# Designing a minibinder against a FhuF 2Fe-2S domain protein

The target was a FhuF 2Fe-2S C-terminal domain-containing protein from Frankiaceae, possibly one domain of it.

Target sequence: MTVGEWVRGQVDDWRTTPRTVLDTAGRSRPNPAYAAAARAASSALRTLAGHLLIPLDQVGPCTTCHAYHHRYGAGGRPLCPTCHTAALARARRRYRRAA

Starting binder sequence: SLDGLGNLSPEELTKLFVDFLMGMLNIFGEVMEYSKSKEAKEVAKEADKEADKFLDKAPSLPLKELLKEMKKFMKKMMKAYMKIMKILQSQ

This is the structural model for those sequences.
């Protein structure tokens, strides 16, 4: 097996790794293997960002789901894309009720 | 520069690359599915296609060339990531 074959296989394996799994009661819960990969990916991103002199405050865990990659948001409230979208929807509902 | 990555063994560089690419593909997938920005989605889609092309050719590359190409590709993916961040921050 070549290194290139191994690299492709690792990425293919990750692409088929579900973000959630069912427990024995049939309830959906986070997949620990996906979470571990996300931590490794975030560490790798921070390492590379350091070599490229990219501001590290734009990389880190989502403040809601703790996924450790991309961050949106000004003012120190970084969110992943999914949580950012949900926060906007919640804010719009609050504005309608508060008015 | 990426020349600092030259201090890593081939195994260390390869592991860094796989971990980094997994993270980038996850971010690009999130952008393509959930972003409201057509411009950001297009950048993510192009970057995802470039990753598929790299992965298709990787098995055929000699190790020394593969390691060189991995360093170049990580820089390209980081540029795509930063472009997406800039677009989303401006909207």

All structures were computed rather than measured, and each outcome came from comparing predicted interfaces.

## The binder's helices and N-terminal loop

The first candidate, D19F+L21Q, was expected to bind less tightly than the starting design, which served as the reference. In helix 1, binder D19 had rested on target A40, while binder L21 had grazed target V11. The candidate could not be placed on the target with confidence, so no new contacts explained the result.

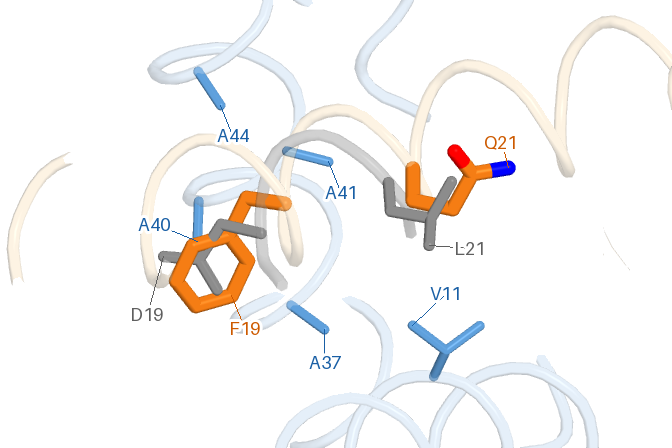
D19F+L21Q with target V11, A37, A40, A41 and A44; old side chains are gray, new ones orange and target residues blue. Throughout, dashed lines are the polar contacts of just the one model drawn; the text follows the consensus of the predictions, so the two can differ.

The predicted effect of L5S+M85K on binding was negative. Binder L5, in the N-terminal loop, had packed against target L48 and H51, and binder M85, in helix 3, against target H70. Neither replacement kept a steady contact, and the binder shifted. Trading two hydrophobic side chains for polar ones probably removed useful packing.

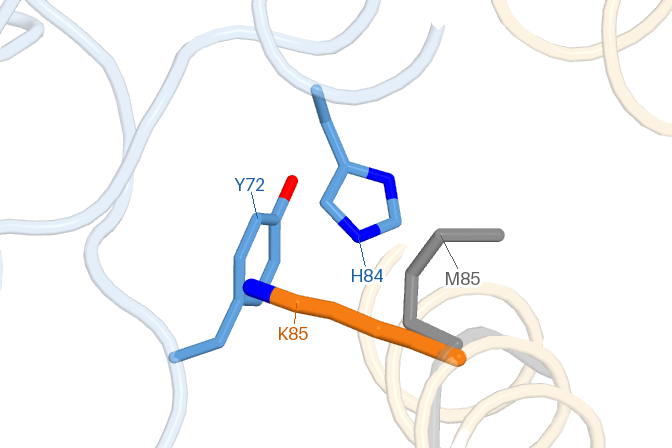
M85K with target Y72 and H84, the old binder overlaid on the new pose.

M22A+P59F against the reference was a predicted tie. In helix 1, binder A22 still touched target W14, as methionine had. In helix 2, binder F59 met the same target residues as proline: G4, E5 and R8. Both sites appeared tolerant of a change in size.

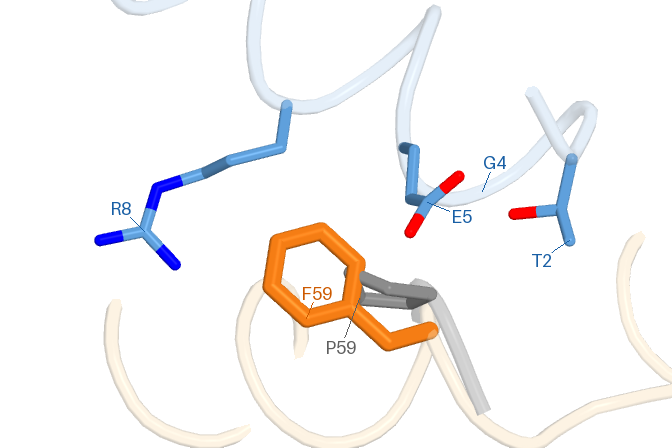
P59F with target T2, G4, E5 and R8.

## Helix 1 against target L45 and W14

With F20A, the binder was expected to bind more tightly. Binder F20 had lain against target L45 and L48; alanine kept both and added target A44. Nearby, binder L16 and F17 reached target L48, although F17 left target V7. The large ring had probably held the helices apart, so a methyl group allowed a closer fit. This candidate became the reference.

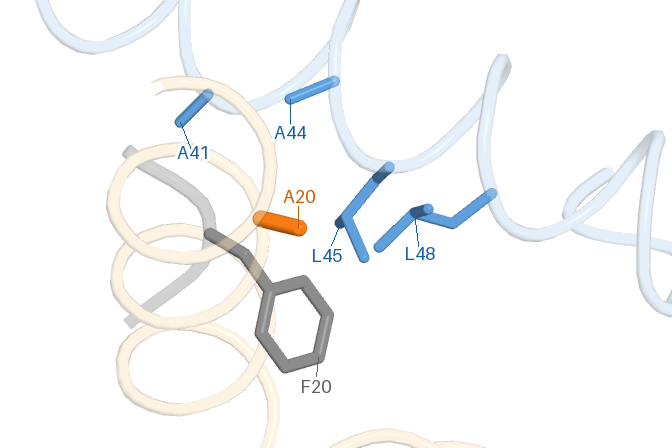
F20A with target A41, A44, L45 and L48.

The computed effect of M24F was neutral. Phenylalanine packed against target L45, as binder M24 had one turn along from position 20. Gains and losses elsewhere seemed to balance: binder L21 reached target V11, for example, while binder A20 left target L45.

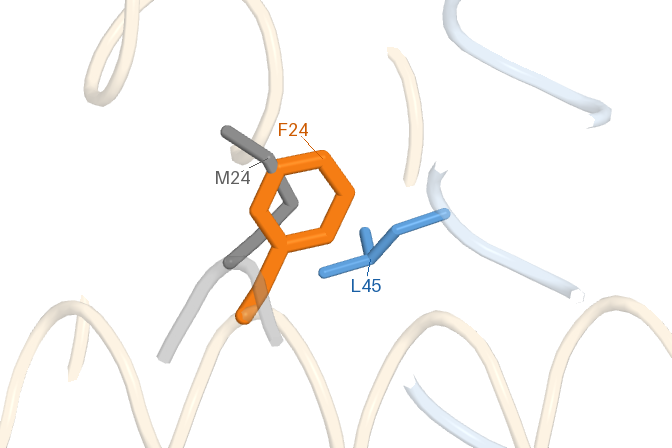
M24F with target L45.

Comparing M22I with the reference gave a predicted draw. Binder M22 had touched target Q10 and W14, and the shorter, branched isoleucine kept only W14. This suggested that reaching Q10 mattered little.

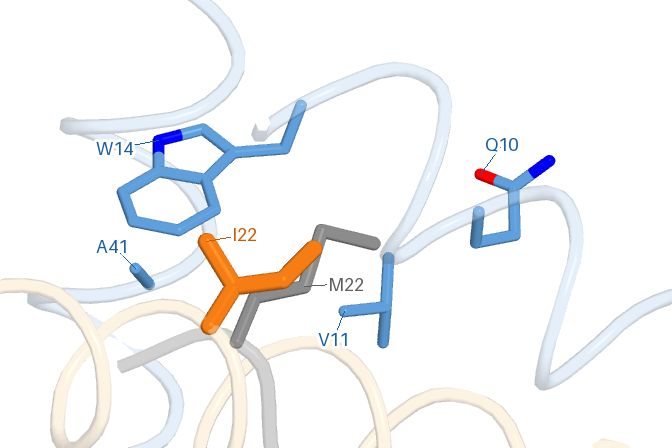
M22I with target Q10, V11, W14 and A41.

With M22Q+N26M, weaker binding was expected. Binder Q22 stayed on target W14 and hydrogen-bonded to the backbone of target Q10. Binder N26 had packed on W14 and hydrogen-bonded to target R19 and the backbone of target Y68. Methionine offered only packing, against target W14, Y34 and Y68. The lost hydrogen bonds may have been costly, but so may a polar side chain at position 22.

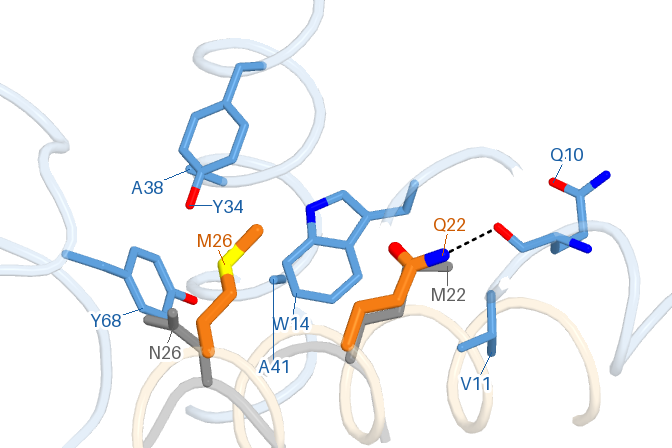
M22Q+N26M with target Q10, V11, W14, Y34 and Y68.

## Contacts at target H51, R8 and L45

The modelled effect of L5R+D56S was strongly negative. Binder L5 had leaned on target H51, and binder D56, in helix 2, had formed a salt bridge with target R8. Neither new residue held a steady contact, and binder S1 and L2 also let go of the target. Arginine is a poor substitute for leucine in packing, and serine has no charge to pair with R8, so either could have contributed.

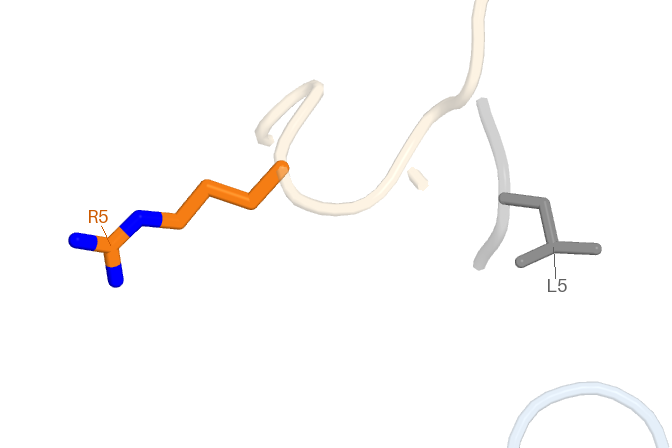
L5R, the old binder overlaid on the new pose, with no target residue near enough to draw.

F17A+Y34N+D56N+Y81Q against the reference left the predicted advantage with the reference. Binder F17 had packed on target L48, and binder Y34 on target P81; both contacts vanished. Uncharged binder N56 only brushed target R8. In helix 3, binder Y81 had covered target I54, L56 and V59, whereas glutamine merely skimmed target L45. Three rings and a salt bridge went together, so their costs could not be separated.

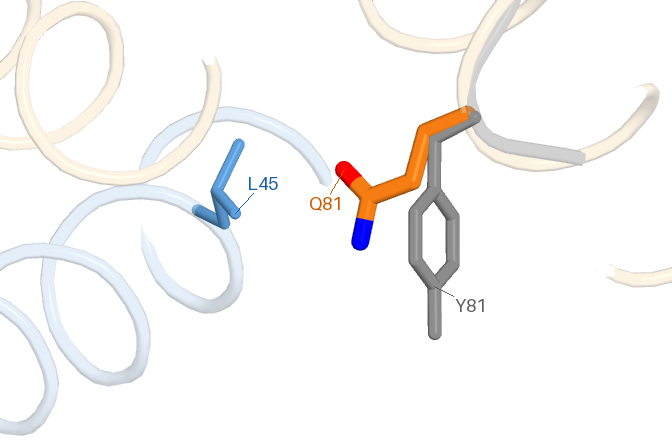
Y81Q with target L45, the old binder overlaid on the new pose.

With G23L, the binder was expected to bind less tightly. Binder G23, in helix 1, had sat just within reach of target A41 and L45. Leucine packed against both and against target S42, but binder D19 left target A40. Binder N26 also traded its hydrogen bonds to target R19 and Y68 for one to target W14. As at position 20, bulk probably wedged the helices apart: more contact at one residue need not improve the whole interface.

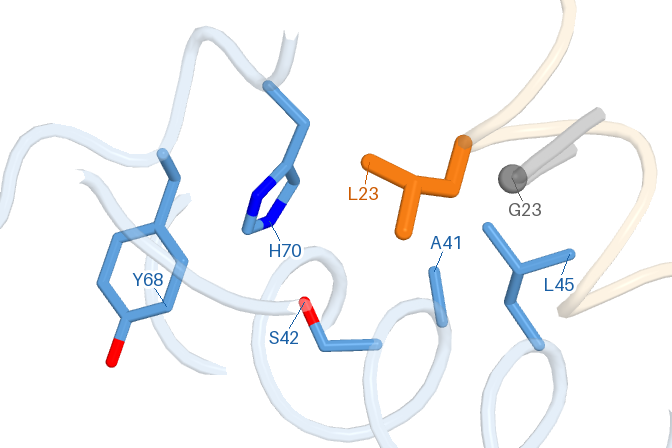
G23L with target A41, S42, L45, Y68 and H70.

## Target R19, W14 and their surroundings

The predicted effect of F28Y+E30D, both in helix 1, was neutral. Binder position 28 had no steady target contact with either ring. Binder E30 had formed a salt bridge with target R19 and touched target H69 and P81, while the shorter aspartate lay against target R71 instead. That salt bridge therefore seemed dispensable.

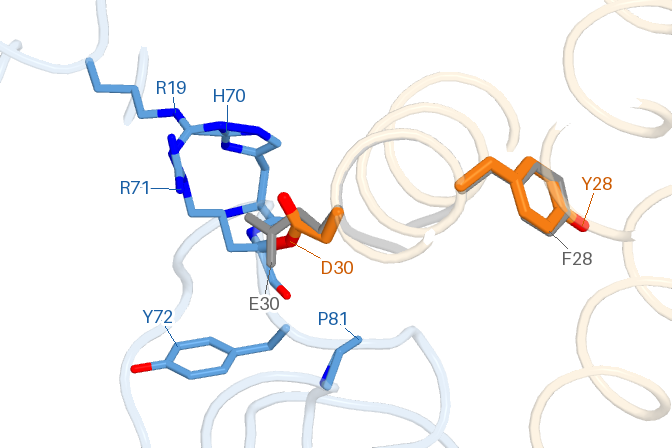
F28Y+E30D with target R19, H70, R71, Y72 and P81, the old binder overlaid on the new pose.

Between L5Y+M22Q+A58Q+L63R and the reference, the prediction favored the reference by a wide margin. Binder Y5 kept target H51 and added L48, and binder Q22 again hydrogen-bonded to the backbone of target Q10. In helix 2, binder Q58 barely reached target G4, where alanine had packed. In helix 3, binder R63 replaced leucine against target V3. A charge beside valine may have been unfavorable, but the largely preserved contacts did not explain so large a drop.

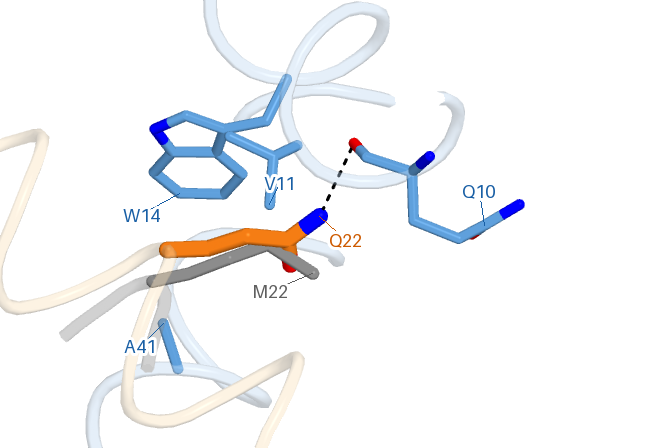
M22Q with target Q10, V11, W14 and A41.

With L25Y+Y34F, the binder was expected to bind about as tightly as before. In helix 1, tyrosine at binder position 25 packed against target V11 and R15, which leucine had only grazed. Binder F34 lost the contact that tyrosine had made with target P81. The two changes either cancelled or mattered little.

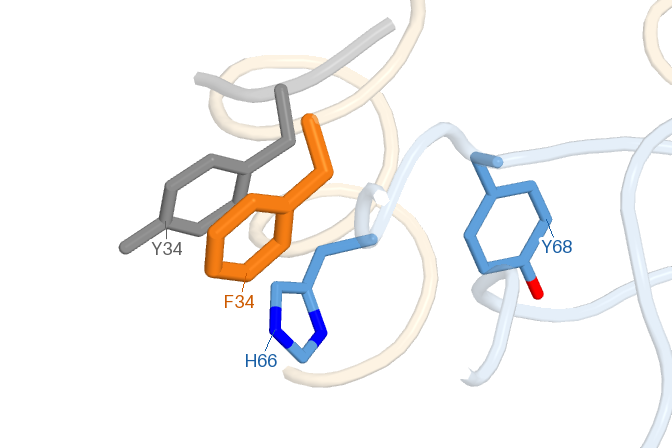
Y34F with target H66 and Y68, the old binder overlaid on the new pose.

## Binder helices 1 and 2 along the target's N-terminal region

The computed effect of T14A+D19K+G29F+A58T was positive. Binder A14 had a lighter touch on target V3 and W6 than threonine, and binder K19 only brushed target A40, where aspartate had packed. Binder F29 lay against target R19, which glycine had not steadily reached; aromatic rings often pair well with arginine. Binder T58 kept alanine's contact with target G4, hydrogen-bonded to its backbone and reached target V7. No single substitution could be credited, and all four entered the new reference.

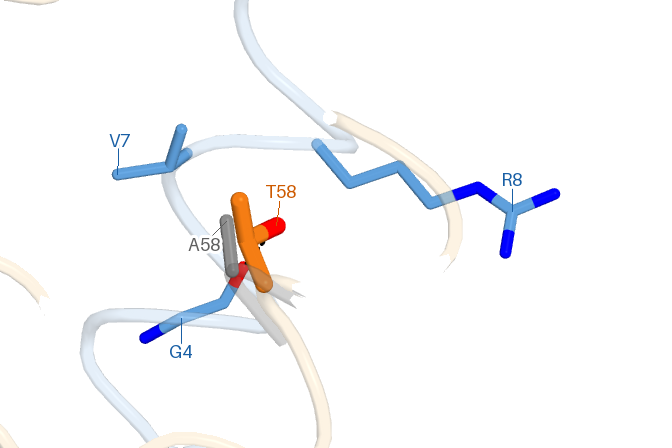
A58T with target G4, V7 and R8.

M22I+Y34N against this reference gave the predicted advantage to the candidate. Binder I22 again kept target W14 and gave up Q10. Binder Y34 had shared a backbone hydrogen bond with target Y68, while asparagine made no steady contact. The binder shifted: its F17 moved from target L48 to V7, its N26 hydrogen-bonded to target W14, and its first two residues left the target. Since M22I alone had been neutral on an earlier reference, the gain may have depended on Y34N or on the new context. Both substitutions were carried forward.

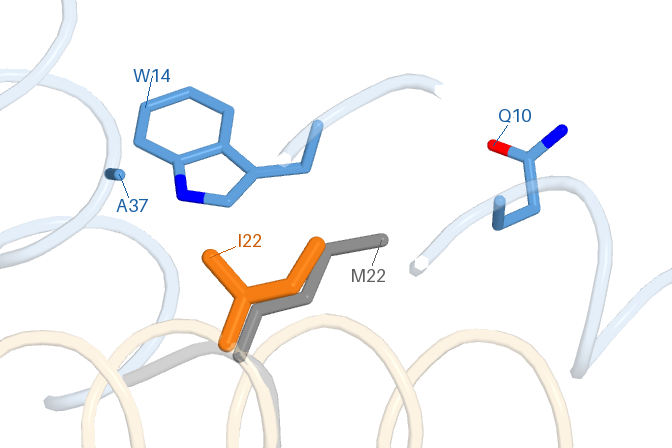
M22I with target Q10, W14 and A37, the old binder overlaid on the new pose.

With L8K+V18F+D56T+K75F, the binder was expected to bind far less tightly. Binder V18, in helix 1, had nestled among target W6, V7 and Q10, and binder D56 had paired with target R8. Binder L8 in the loop and K75 in helix 3 had only grazed target T47 and L53, respectively. No reliable placement emerged for the candidate, leaving crowding at position 18 and the missing charge at 56 as untested explanations.

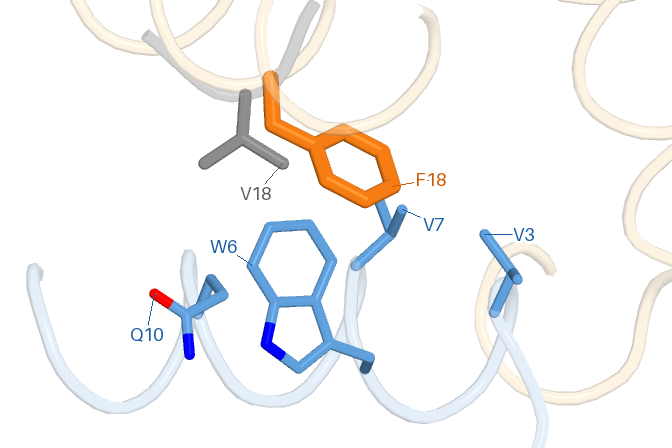
V18F with target V3, W6, V7 and Q10, the candidate overlaid on the earlier design's pose.

The predicted effect of T58A was neutral. Alanine at this binder position still packed on target G4 but could not make threonine's hydrogen bond to its backbone. That bond thus seemed to add little here, and the reference kept threonine.

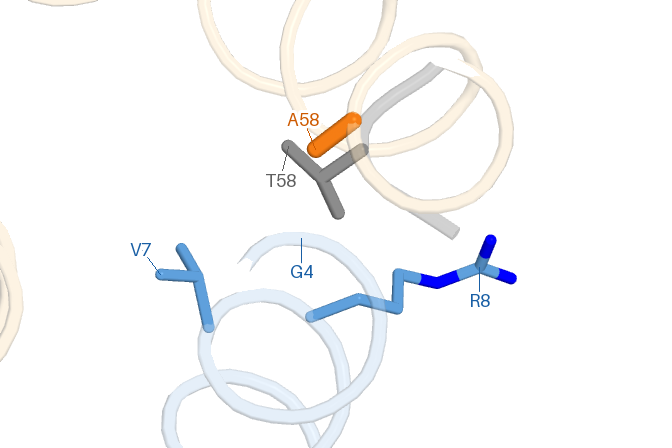
T58A with target G4, V7 and R8.

L13F+L16Q+N34V+M85L against the reference was a computed tie. In helix 1, binder F13 packed on target L48, which leucine had hardly reached, and binder Q16 kept leucine's contacts with target A44, T47 and L48. Binder V34 found target Y68, where asparagine had lacked a partner. Binder L85 met target I54 and V59, whereas methionine had grazed target L79. The binder shifted, and the extra packing brought no clear gain.

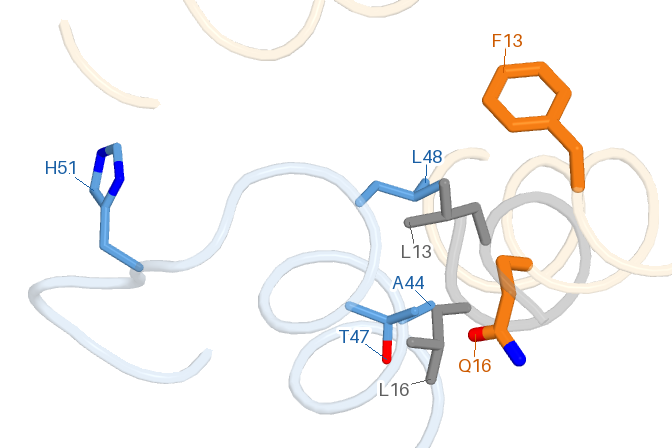
L13F+L16Q with target A44, T47, L48 and H51.

## The interface as a whole

The best design carried T14A+D19K+F20A+M22I+G29F+Y34N+A58T. Its interface was modelled with confidence, and it was predicted to bind far more tightly than the starting design.

Final binder sequence: SLDGLGNLSPEELAKLFVKALIGMLNIFFEVMENSKSKEAKEVAKEADKEADKFLDKTPSLPLKELLKEMKKFMKKMMKAYMKIMKILQSQ

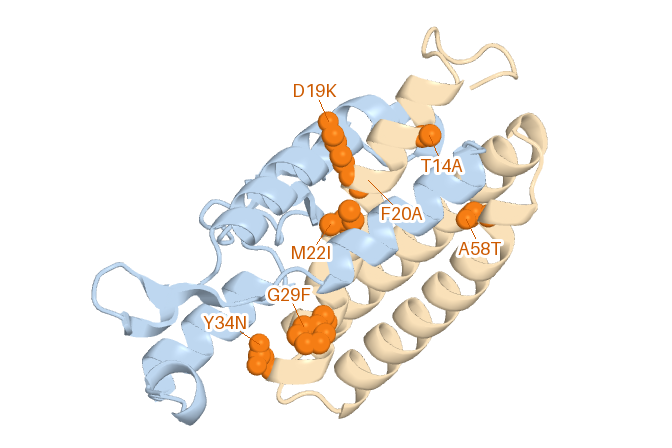
The final complex, with the target pale blue, the binder pale orange and side chains that differ from the start as orange spheres.

The predictions favored a closely seated helix 1, with small residues at binder positions 20 and 23 facing the target helix around A41, A44 and L45. Single substitutions supported this directly. Binder L16, F17 and V18 supplied neighboring packing against target L48, V7 and W6. Against target W14, alanine, methionine or isoleucine served at binder position 22, beside a hydrogen-bonding N26.

Around this core, the predictions favored keeping binder L5 on target H51, an acidic D56 opposite target R8 and a small residue at binder position 58 against target G4. The best design also placed binder F29 on target R19, L63 on target V3 and Y81 on target H70. The case for all of these was less certain, since their changes mostly came in groups.

The clearest thing to avoid was bulk at binder positions 20 and 23. Candidates that replaced binder L5, removed the charge at 56 or put glutamine at 22 were also consistently predicted to bind less tightly, though always alongside other substitutions.